Q: The target is beta-aspartyl-peptidase from the Bacteroidota/Chlorobiota group: MITRISLLFLISFSAIAQANSDESSIRNLLAKQNKLWNQGDIPGFMAYYNHSEDLKFIGKNGITQGWDATLARYLKSYPNQEAMGQLTFDIIEVDVTASKTAWVIGKWHLARPKLGDVGGHFTLLLKKVKGKWLIFRDHTS
The starting binder is a nanobody: EVQLVESGGGLVQAGESLRLSCAASGSPFYFWEEGWYRQPPGKQREGVAAIDLLNDTEYAESVKGRFAISKANAKNTVYLQMNSLRPEDTAVYYCKVRRNEKDYWGQGTQVTVSS

Backbone model:
């Protein structure tokens, strides 16, 4: 009884501690993206996306394939500080589904005094690659 | 494809400075990482300095405090400022950039530091 209970407790405790650490890392990643956006640094914002042709960004106008194309889409859509506005994230859920895979659900909002505010929801698939969490799928509405 | 052209190498005396430039041809790109490597005579190529998208830098221990990497994204150019040069800094210097999980290398520029 004691040995079986201790083993299950240790495994469960270790898995919970790892999931909490990964959730904190992902929330910190998103906070850094928020800061970089508000500094006007779209390329820095993109540093937390997987830098390959495997990246998919899904928005109002369909699927953008690859990191370079996604950066170009952001730069075209947000050509200046007025268009970028001030970003706020509201993170609804971080679900670490495996040791190297997570999902995020959140809301984004751009405060834009001259152009009018915009916002929506997003869903992110993240993977942990060589100890770093990176966004592989971004569905934003 | 990305093509890289280094410039700024040459012959200098110990204690002097040089500034290397590496310009990427083609449309402006943002690279995952940009860096400088060197191959001293009779030795393997070794890393010197690197800079990432967040402007975080890394340096080989032998050059810390003497060399500085920087970049100008609008010019598609990365720089290496080399101060307090020593004879052991003599090498062919190469720039490297990383884009879409692929590395691109320049052809190299010779730096010779005489005592």
């Amino acid at each position: 009884m004691i040995t079986r209970i201790s083993l299950l407790f240790l495994i469960s405790f270790s898995a919970i501690a790892q999931a909490n650490s990964d959730e904190s890392s992902i929330r910190n990643l998103l906070a850094k993206q928020n800061k970089l956006w508000n500094q006007g640094d779209i390329p820095g914002f993109m540093a937390y996306y997987n830098h390959s042709e495997d990246l998919k960004f899904i928005g109002k106008n369909g699927i953008t394939q690859g990191w370079d194309a996604t950066l170009a889409r952001y730069l075209k859509s947000y050509p200046n500080q007025e268009a970028m506005g001030q970003l706020t994230f509201d993170i609804i859920e971080v679900d670490v589904t495996a040791s190297k895979t997570a999902w995020v659900i959140g809301k984004w909002h751009l405060a834009r005094p001259k152009l009018g505010d915009v916002g929506g929801h997003f869903t992110l698939l993240l993977k942990k690659v060589k100890g770093k969490w990176l966004i592989f799928r971004d569905h934003t509405s | 494809e990305v093509q890289l052209v280094e410039s700024g190498g040459g012959l200098v005396q110990a204690g002097e400075s040089l500034r290397l430039s590496c310009a990427a041809s083609g449309s402006p790109f943002y690279f995952w990482e940009e860096g400088w490597y060197r191959q001293p005579p009779g030795k393997q190529r070794e890393g010197v300095a690197a800079i990432d998208l967040l402007n975080d830098t890394e340096y080989a221990e032998s050059v810390k405090g003497r060399f500085a990497i920087s970049k100008a994204n609008a010019k598609n150019t990365v720089y290496l400022q080399m101060n307090s040069l020593r004879p052991e800094d003599t090498a062919v210097y190469y720039c490297k950039v990383r884009r879409n999980e692929k590395d691109y290398w320049g052809q190299g520029t010779q730096v010779t530091v005489s005592s």

A: All structures and binding effects here are computed rather than measured, so they may be mistaken.

Q: Numbering each chain sequentially, binder Arg99 in CDR3 forms a salt bridge with target Asp68. Does p.Arg99Trp weaken or strengthen the association?

A: It is predicted to weaken it greatly, and no reliable binding pose emerges. Tryptophan is bulky and uncharged, so losing the salt bridge is a likely cause.

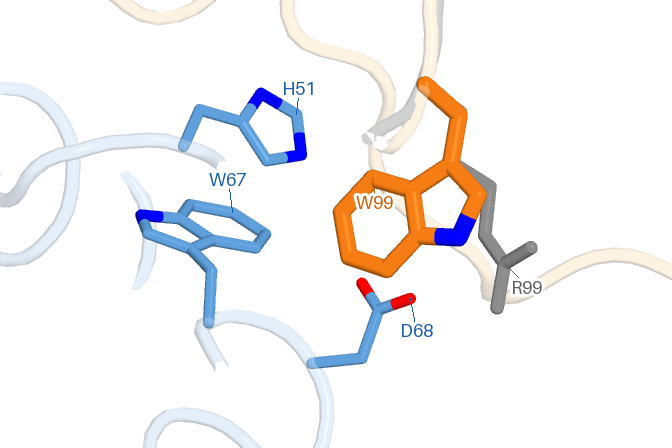
Binder p.Arg99Trp is overlaid on the parent pose, with the old side chain gray, the new one orange, and target His51, Trp67 and Asp68 blue. These views use one predicted model apiece and draw its polar contacts as dashes; the description keeps to bonds found in a majority of the models.

Q: The next candidate combines p.Arg98Ser, p.Arg99Lys and p.Asn100Asp. Binder Arg98 grazes target His51, Arg99 pairs with Asp68, and Asn100 hydrogen-bonds to target Glu53 and Asp68. Is it predicted to bind more strongly?

A: No, it is predicted to bind far more weakly, and its placement is uncertain. Aspartate may be repelled by those acidic target residues, but the mutations' effects cannot be separated.

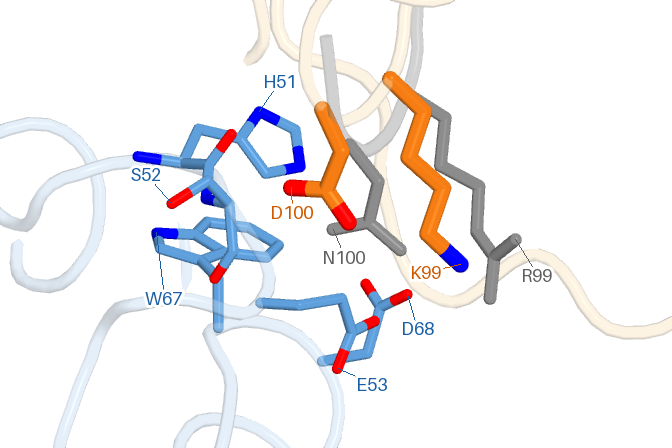
Binder p.Asn100Asp and p.Arg99Lys are overlaid on the parent pose near target Glu53 and Asp68.

Q: Binder Phe31 in CDR1 only brushes target His51. Would p.Phe31Leu make a stronger or a weaker candidate?

A: Much weaker, the prediction suggests, with no dependable pose. So faint a contact does not explain this; perhaps the ring supports the shape of CDR1.

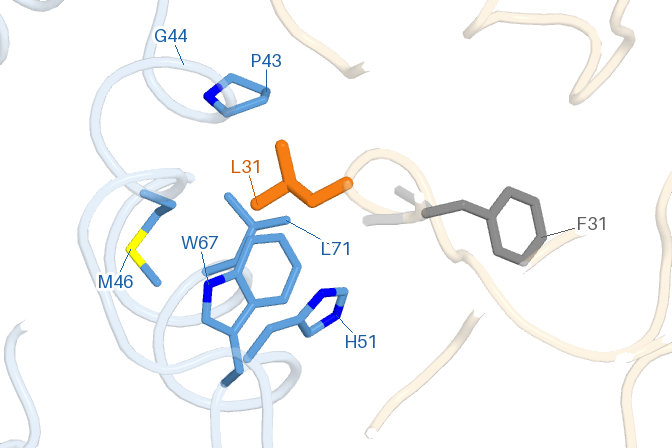
Binder p.Phe31Leu is overlaid on the parent pose, with target Pro43, His51 and Trp67.

Q: Binder Arg98 skims target His51, Arg99 bridges to Asp68, and Glu101 rests against target Ser52. Evaluate p.Arg98Glu, p.Arg99Tyr and p.Glu101Asp together: better binder, worse binder, or equivalent?

A: A far worse binder, as modelled, without a convincing position on the target. Removing both arginines makes CDR3 more negative, which probably suits the nearby acidic target surface poorly.

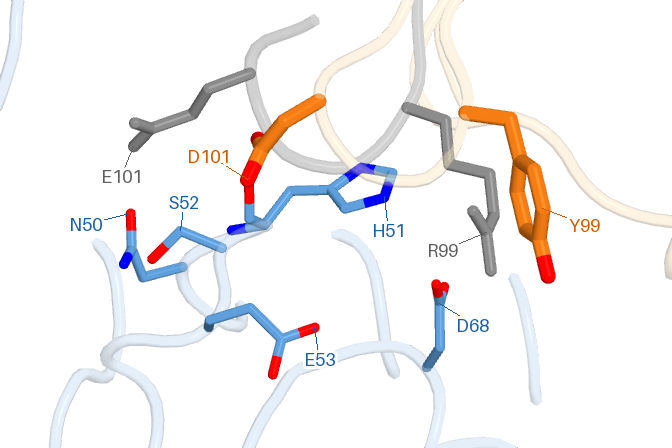
Binder p.Glu101Asp and p.Arg99Tyr appear with target His51, Ser52, Glu53 and Asp68.

Q: Binder Leu53 in CDR2 lies against target Ala47 and Trp67, Arg98 grazes His51, and Asn100 hydrogen-bonds to target Glu53 and Asp68. How do p.Leu53Phe, p.Arg98Gln and p.Asn100Leu together alter the interaction?

A: The predicted interaction is greatly enhanced, and this candidate becomes the parent sequence. Phe53 keeps the same partners, Gln98 makes no lasting contact, and Leu100 settles against target His51 and Ser52. Elsewhere, binder Trp32 gains contact with target Lys132 and Leu134, binder Asp52 forms a salt bridge with Lys132, and binder Leu54 leaves target Leu36 and Gly44.

Trading hydrogen bonds, for which water competes, for nonpolar packing may let the binder sit more favorably. This comparison alone cannot credit any one mutation.

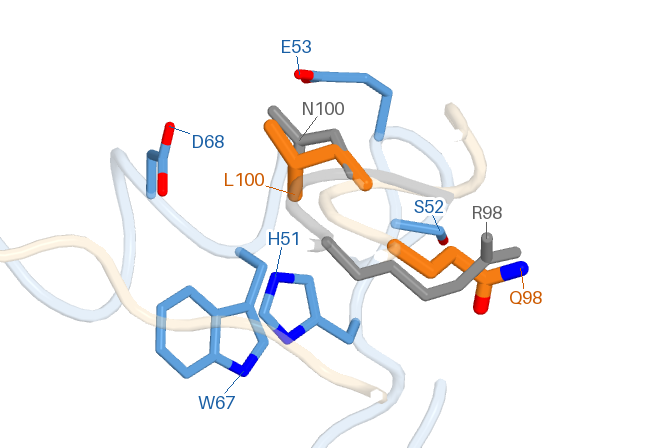
Binder p.Asn100Leu and p.Arg98Gln appear with target His51, Ser52, Glu53 and Asp68.

Q: Binder Glu101 still touches target Ser52. Does p.Glu101Asp outperform the parent sequence at binding?

A: No, it is predicted to underperform. Asp101 keeps both the charge and the Ser52 contact, so the contacts do not explain the loss. Glutamate's longer reach may matter.

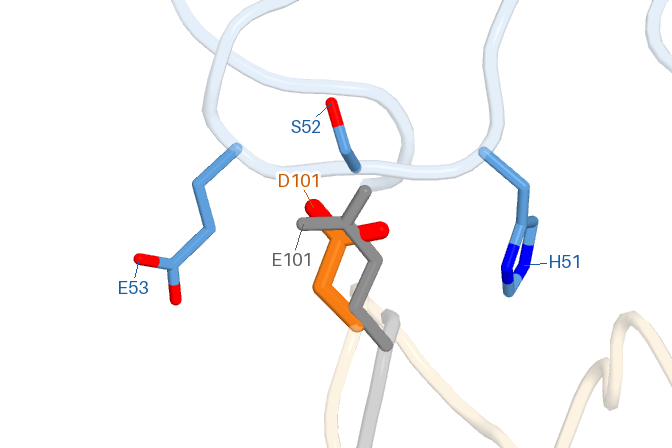
Binder p.Glu101Asp appears beside target His51, Ser52 and Glu53.

Q: Binder Phe31 brushes target His51, Trp32 meets target His51, Lys132 and Leu134, and Leu100 sits against His51 and Ser52. Does combining p.Phe31Leu, p.Trp32Tyr and p.Leu100Gln weaken or strengthen the association?

A: It weakens it sharply in the prediction, leaving no trustworthy pose. A smaller ring at 32 and a polar group at 100 could both erode packing, although p.Phe31Leu, already unfavorable in the starting binder, might suffice.

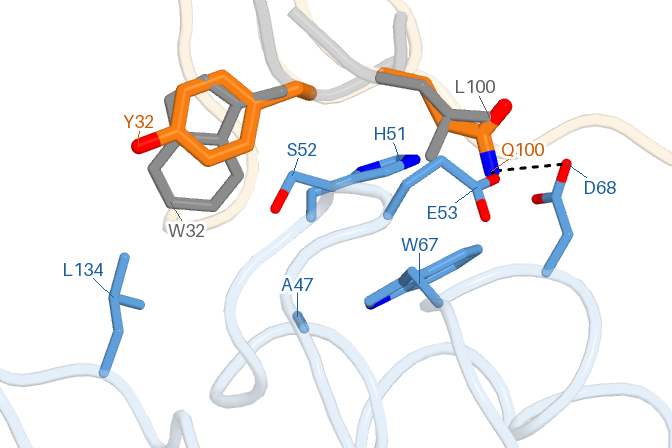
Binder p.Leu100Gln and p.Trp32Tyr appear with target His51, Ser52 and Leu134.

Q: Binder Tyr30 nestles against target Pro43, Trp67 and Leu71, with a backbone hydrogen bond to His51. Binder Phe31 skims His51, and Leu54 contacts target Ala47 and Tyr48. Is a candidate with p.Tyr30Lys, p.Phe31Leu and p.Leu54Phe predicted to bind more strongly?

A: No, its computed binding is far weaker and its pose unresolved. Lysine would bring a charge to a nonpolar patch, but p.Phe31Leu is present again, so neither of the other mutations can be judged separately.

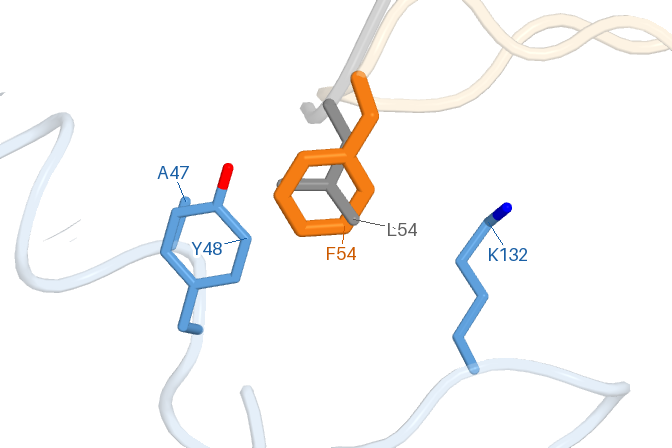
Binder p.Leu54Phe appears with target Ala47, Tyr48 and Lys132.

Q: Binder Phe53 touches target Ala47 and Trp67, Gln98 has no stable target partner, and Arg99 pairs with target Asp68. Would p.Phe53Leu, p.Gln98Glu and p.Arg99Tyr make a stronger or a weaker candidate?

A: Far weaker, by prediction, and no clear bound arrangement emerges. Losing the Asp68 salt bridge is a plausible cause, consistent with p.Arg99Trp, though the other mutations may contribute.

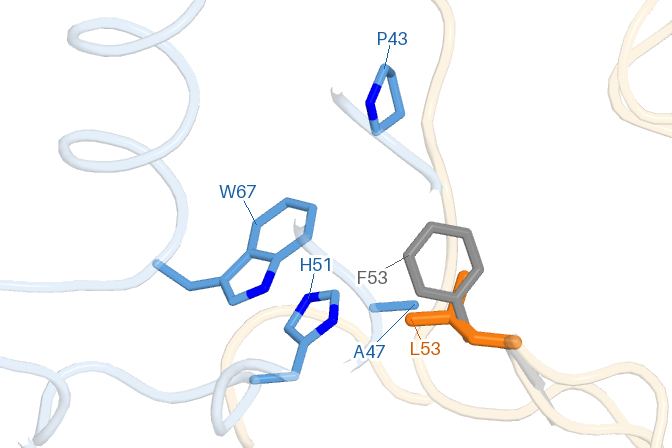
Binder p.Phe53Leu is overlaid on the parent pose near target Ala47 and Trp67.

Q: Binder Leu100 rests on target His51 and Ser52. Evaluate p.Leu100Asn, which restores the starting residue: better binder, worse binder, or equivalent?

A: A much worse binder is predicted, with no reliable pose. This reversion isolates position 100 and suggests that leucine's packing is an important part of the earlier gain.

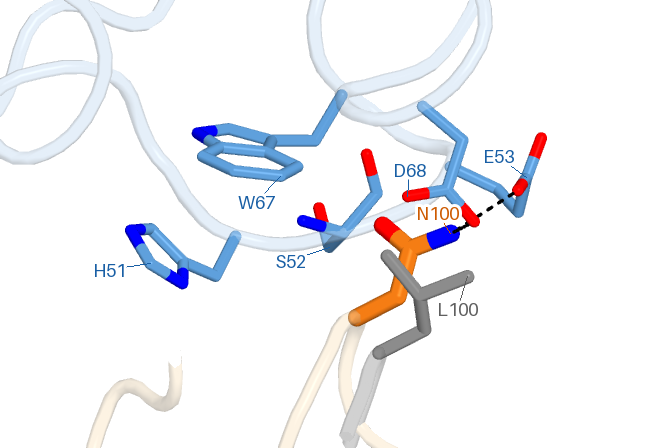
Binder p.Leu100Asn appears with target His51, Ser52, Glu53 and Asp68.

Q: How does p.Leu100Lys, replacing that same leucine against target His51 and Ser52, alter the interaction?

A: The modelled interaction is greatly diminished, and the binder cannot be placed with confidence. Although target Glu53 and Asp68 offer opposite charges nearby, this spot seems to prefer a nonpolar side chain.

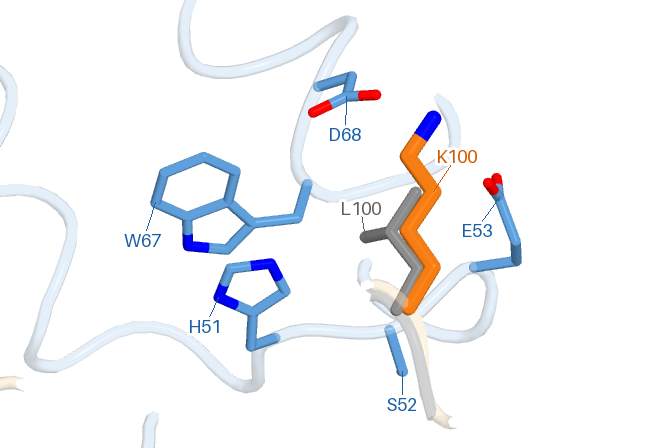
Binder p.Leu100Lys is overlaid on the parent pose near target His51, Ser52, Glu53 and Asp68.

Q: Binder Phe53 leans on target Ala47 and Trp67. Does p.Phe53Met outperform the parent sequence?

A: Yes, it is predicted to outperform it, and Met53 is carried into the new parent sequence. It keeps Ala47 and Trp67 and also reaches target His51. A flexible nonpolar chain probably follows this surface more closely than a rigid ring.

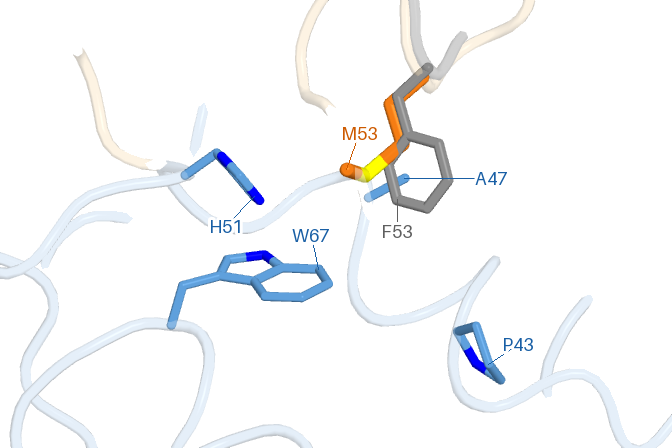
Binder p.Phe53Met appears with target Pro43, Ala47, His51 and Trp67.

Q: In this parent sequence, binder Leu100 contacts target His51 and Ser52 and has a backbone hydrogen bond to His51. Does p.Leu100Asn weaken or strengthen the association here?

A: It is expected to weaken it greatly. Asn100 hydrogen-bonds to target Asp68, and binder Trp32 gains a backbone hydrogen bond to His51, but leucine's contacts are gone. The new polar bonds apparently cannot make up for them.

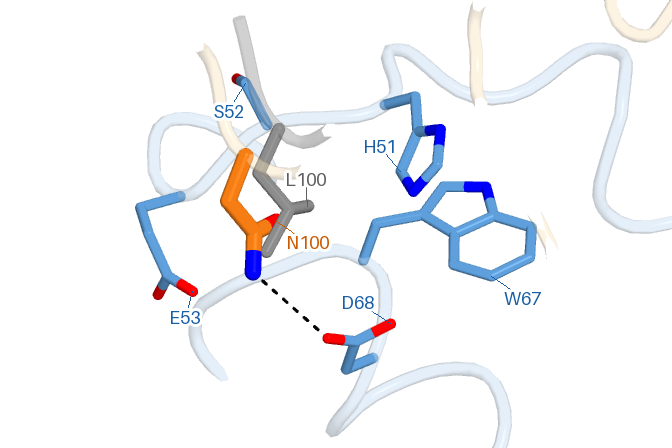
Binder p.Leu100Asn is shown beside target His51, Ser52 and Asp68.

Q: Binder Tyr30 still lies against target Pro43, Trp67 and Leu71, with its backbone hydrogen bond to His51. Is p.Tyr30Phe predicted to bind more strongly?

A: No, predicted binding is comparable, so the parent sequence keeps tyrosine. Phe30 makes the same contacts, suggesting that the ring and backbone do the work while the hydroxyl adds little.

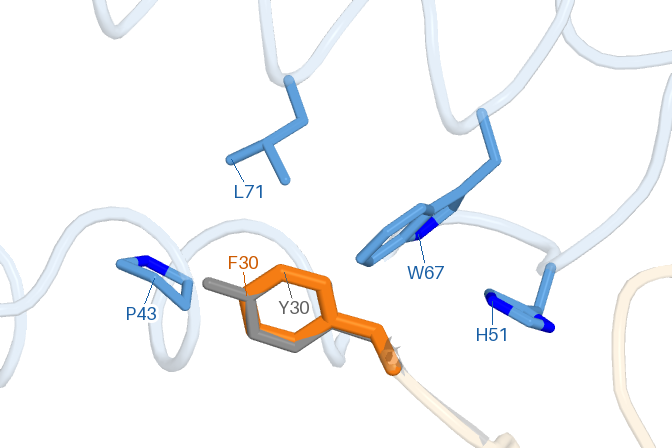
Binder p.Tyr30Phe appears with target Pro43, His51, Trp67 and Leu71.

Q: Binder Tyr30 covers that same patch, Leu54 touches target Ala47 and Tyr48, and Arg99 rests on target His51 while pairing with Asp68. Would p.Tyr30Gln, p.Leu54Asn and p.Arg99Tyr make a stronger or a weaker candidate?

A: Much weaker, as computed, with no credible pose. Polar amides replace packing side chains and the charge facing Asp68 disappears; any of these changes could be responsible.

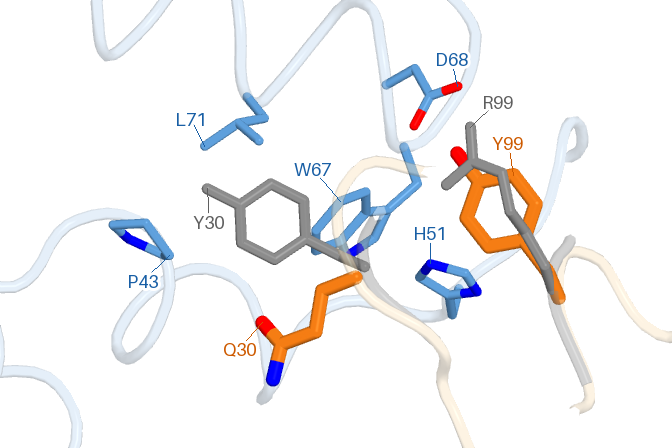
Binder p.Tyr30Gln and p.Arg99Tyr are overlaid on the parent pose near target Pro43, Trp67, Asp68 and Leu71.

Q: Which candidate is best overall?

A: The one carrying p.Leu53Met, p.Arg98Gln and p.Asn100Leu, which has a confidently modelled interface and is predicted to bind far better than the start. Its sequence is: EVQLVESGGGLVQAGESLRLSCAASGSPFYFWEEGWYRQPPGKQREGVAAIDMLNDTEYAESVKGRFAISKANAKNTVYLQMNSLRPEDTAVYYCKVQRLEKDYWGQGTQVTVSS

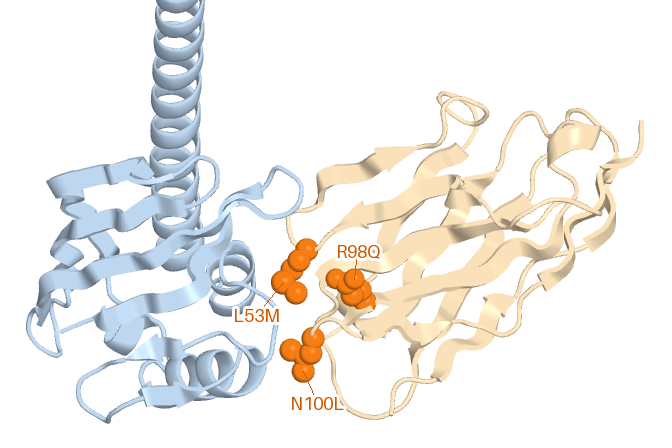
The whole final complex shows the target in pale blue and the binder in pale orange, with side chains that differ from the start as orange spheres.

Q: What does this target want from a binder?

A: The predictions favor nonpolar packing around target Ala47, His51 and Trp67, flanked by salt bridges. On the binder, single mutations support leucine at 100, methionine over phenylalanine at 53, arginine at 99 facing target Asp68, and glutamate over aspartate at 101. Tyrosine and phenylalanine serve about equally at 30, and Phe31 is worth keeping despite its slight contact.

The modelled interface also uses binder Trp32 against target His51, Lys132 and Leu134, binder Leu54 against target Ala47 and Tyr48, and binder Asp52 and Asp56 paired with Lys132, though none of these is varied alone.

The predictions disfavor asparagine or lysine at binder position 100, leucine at 31, and an aromatic replacement for Arg99. Extra negative charge in CDR3 and polar replacements at 30 or 54 also look risky, but that evidence comes only from combined mutations.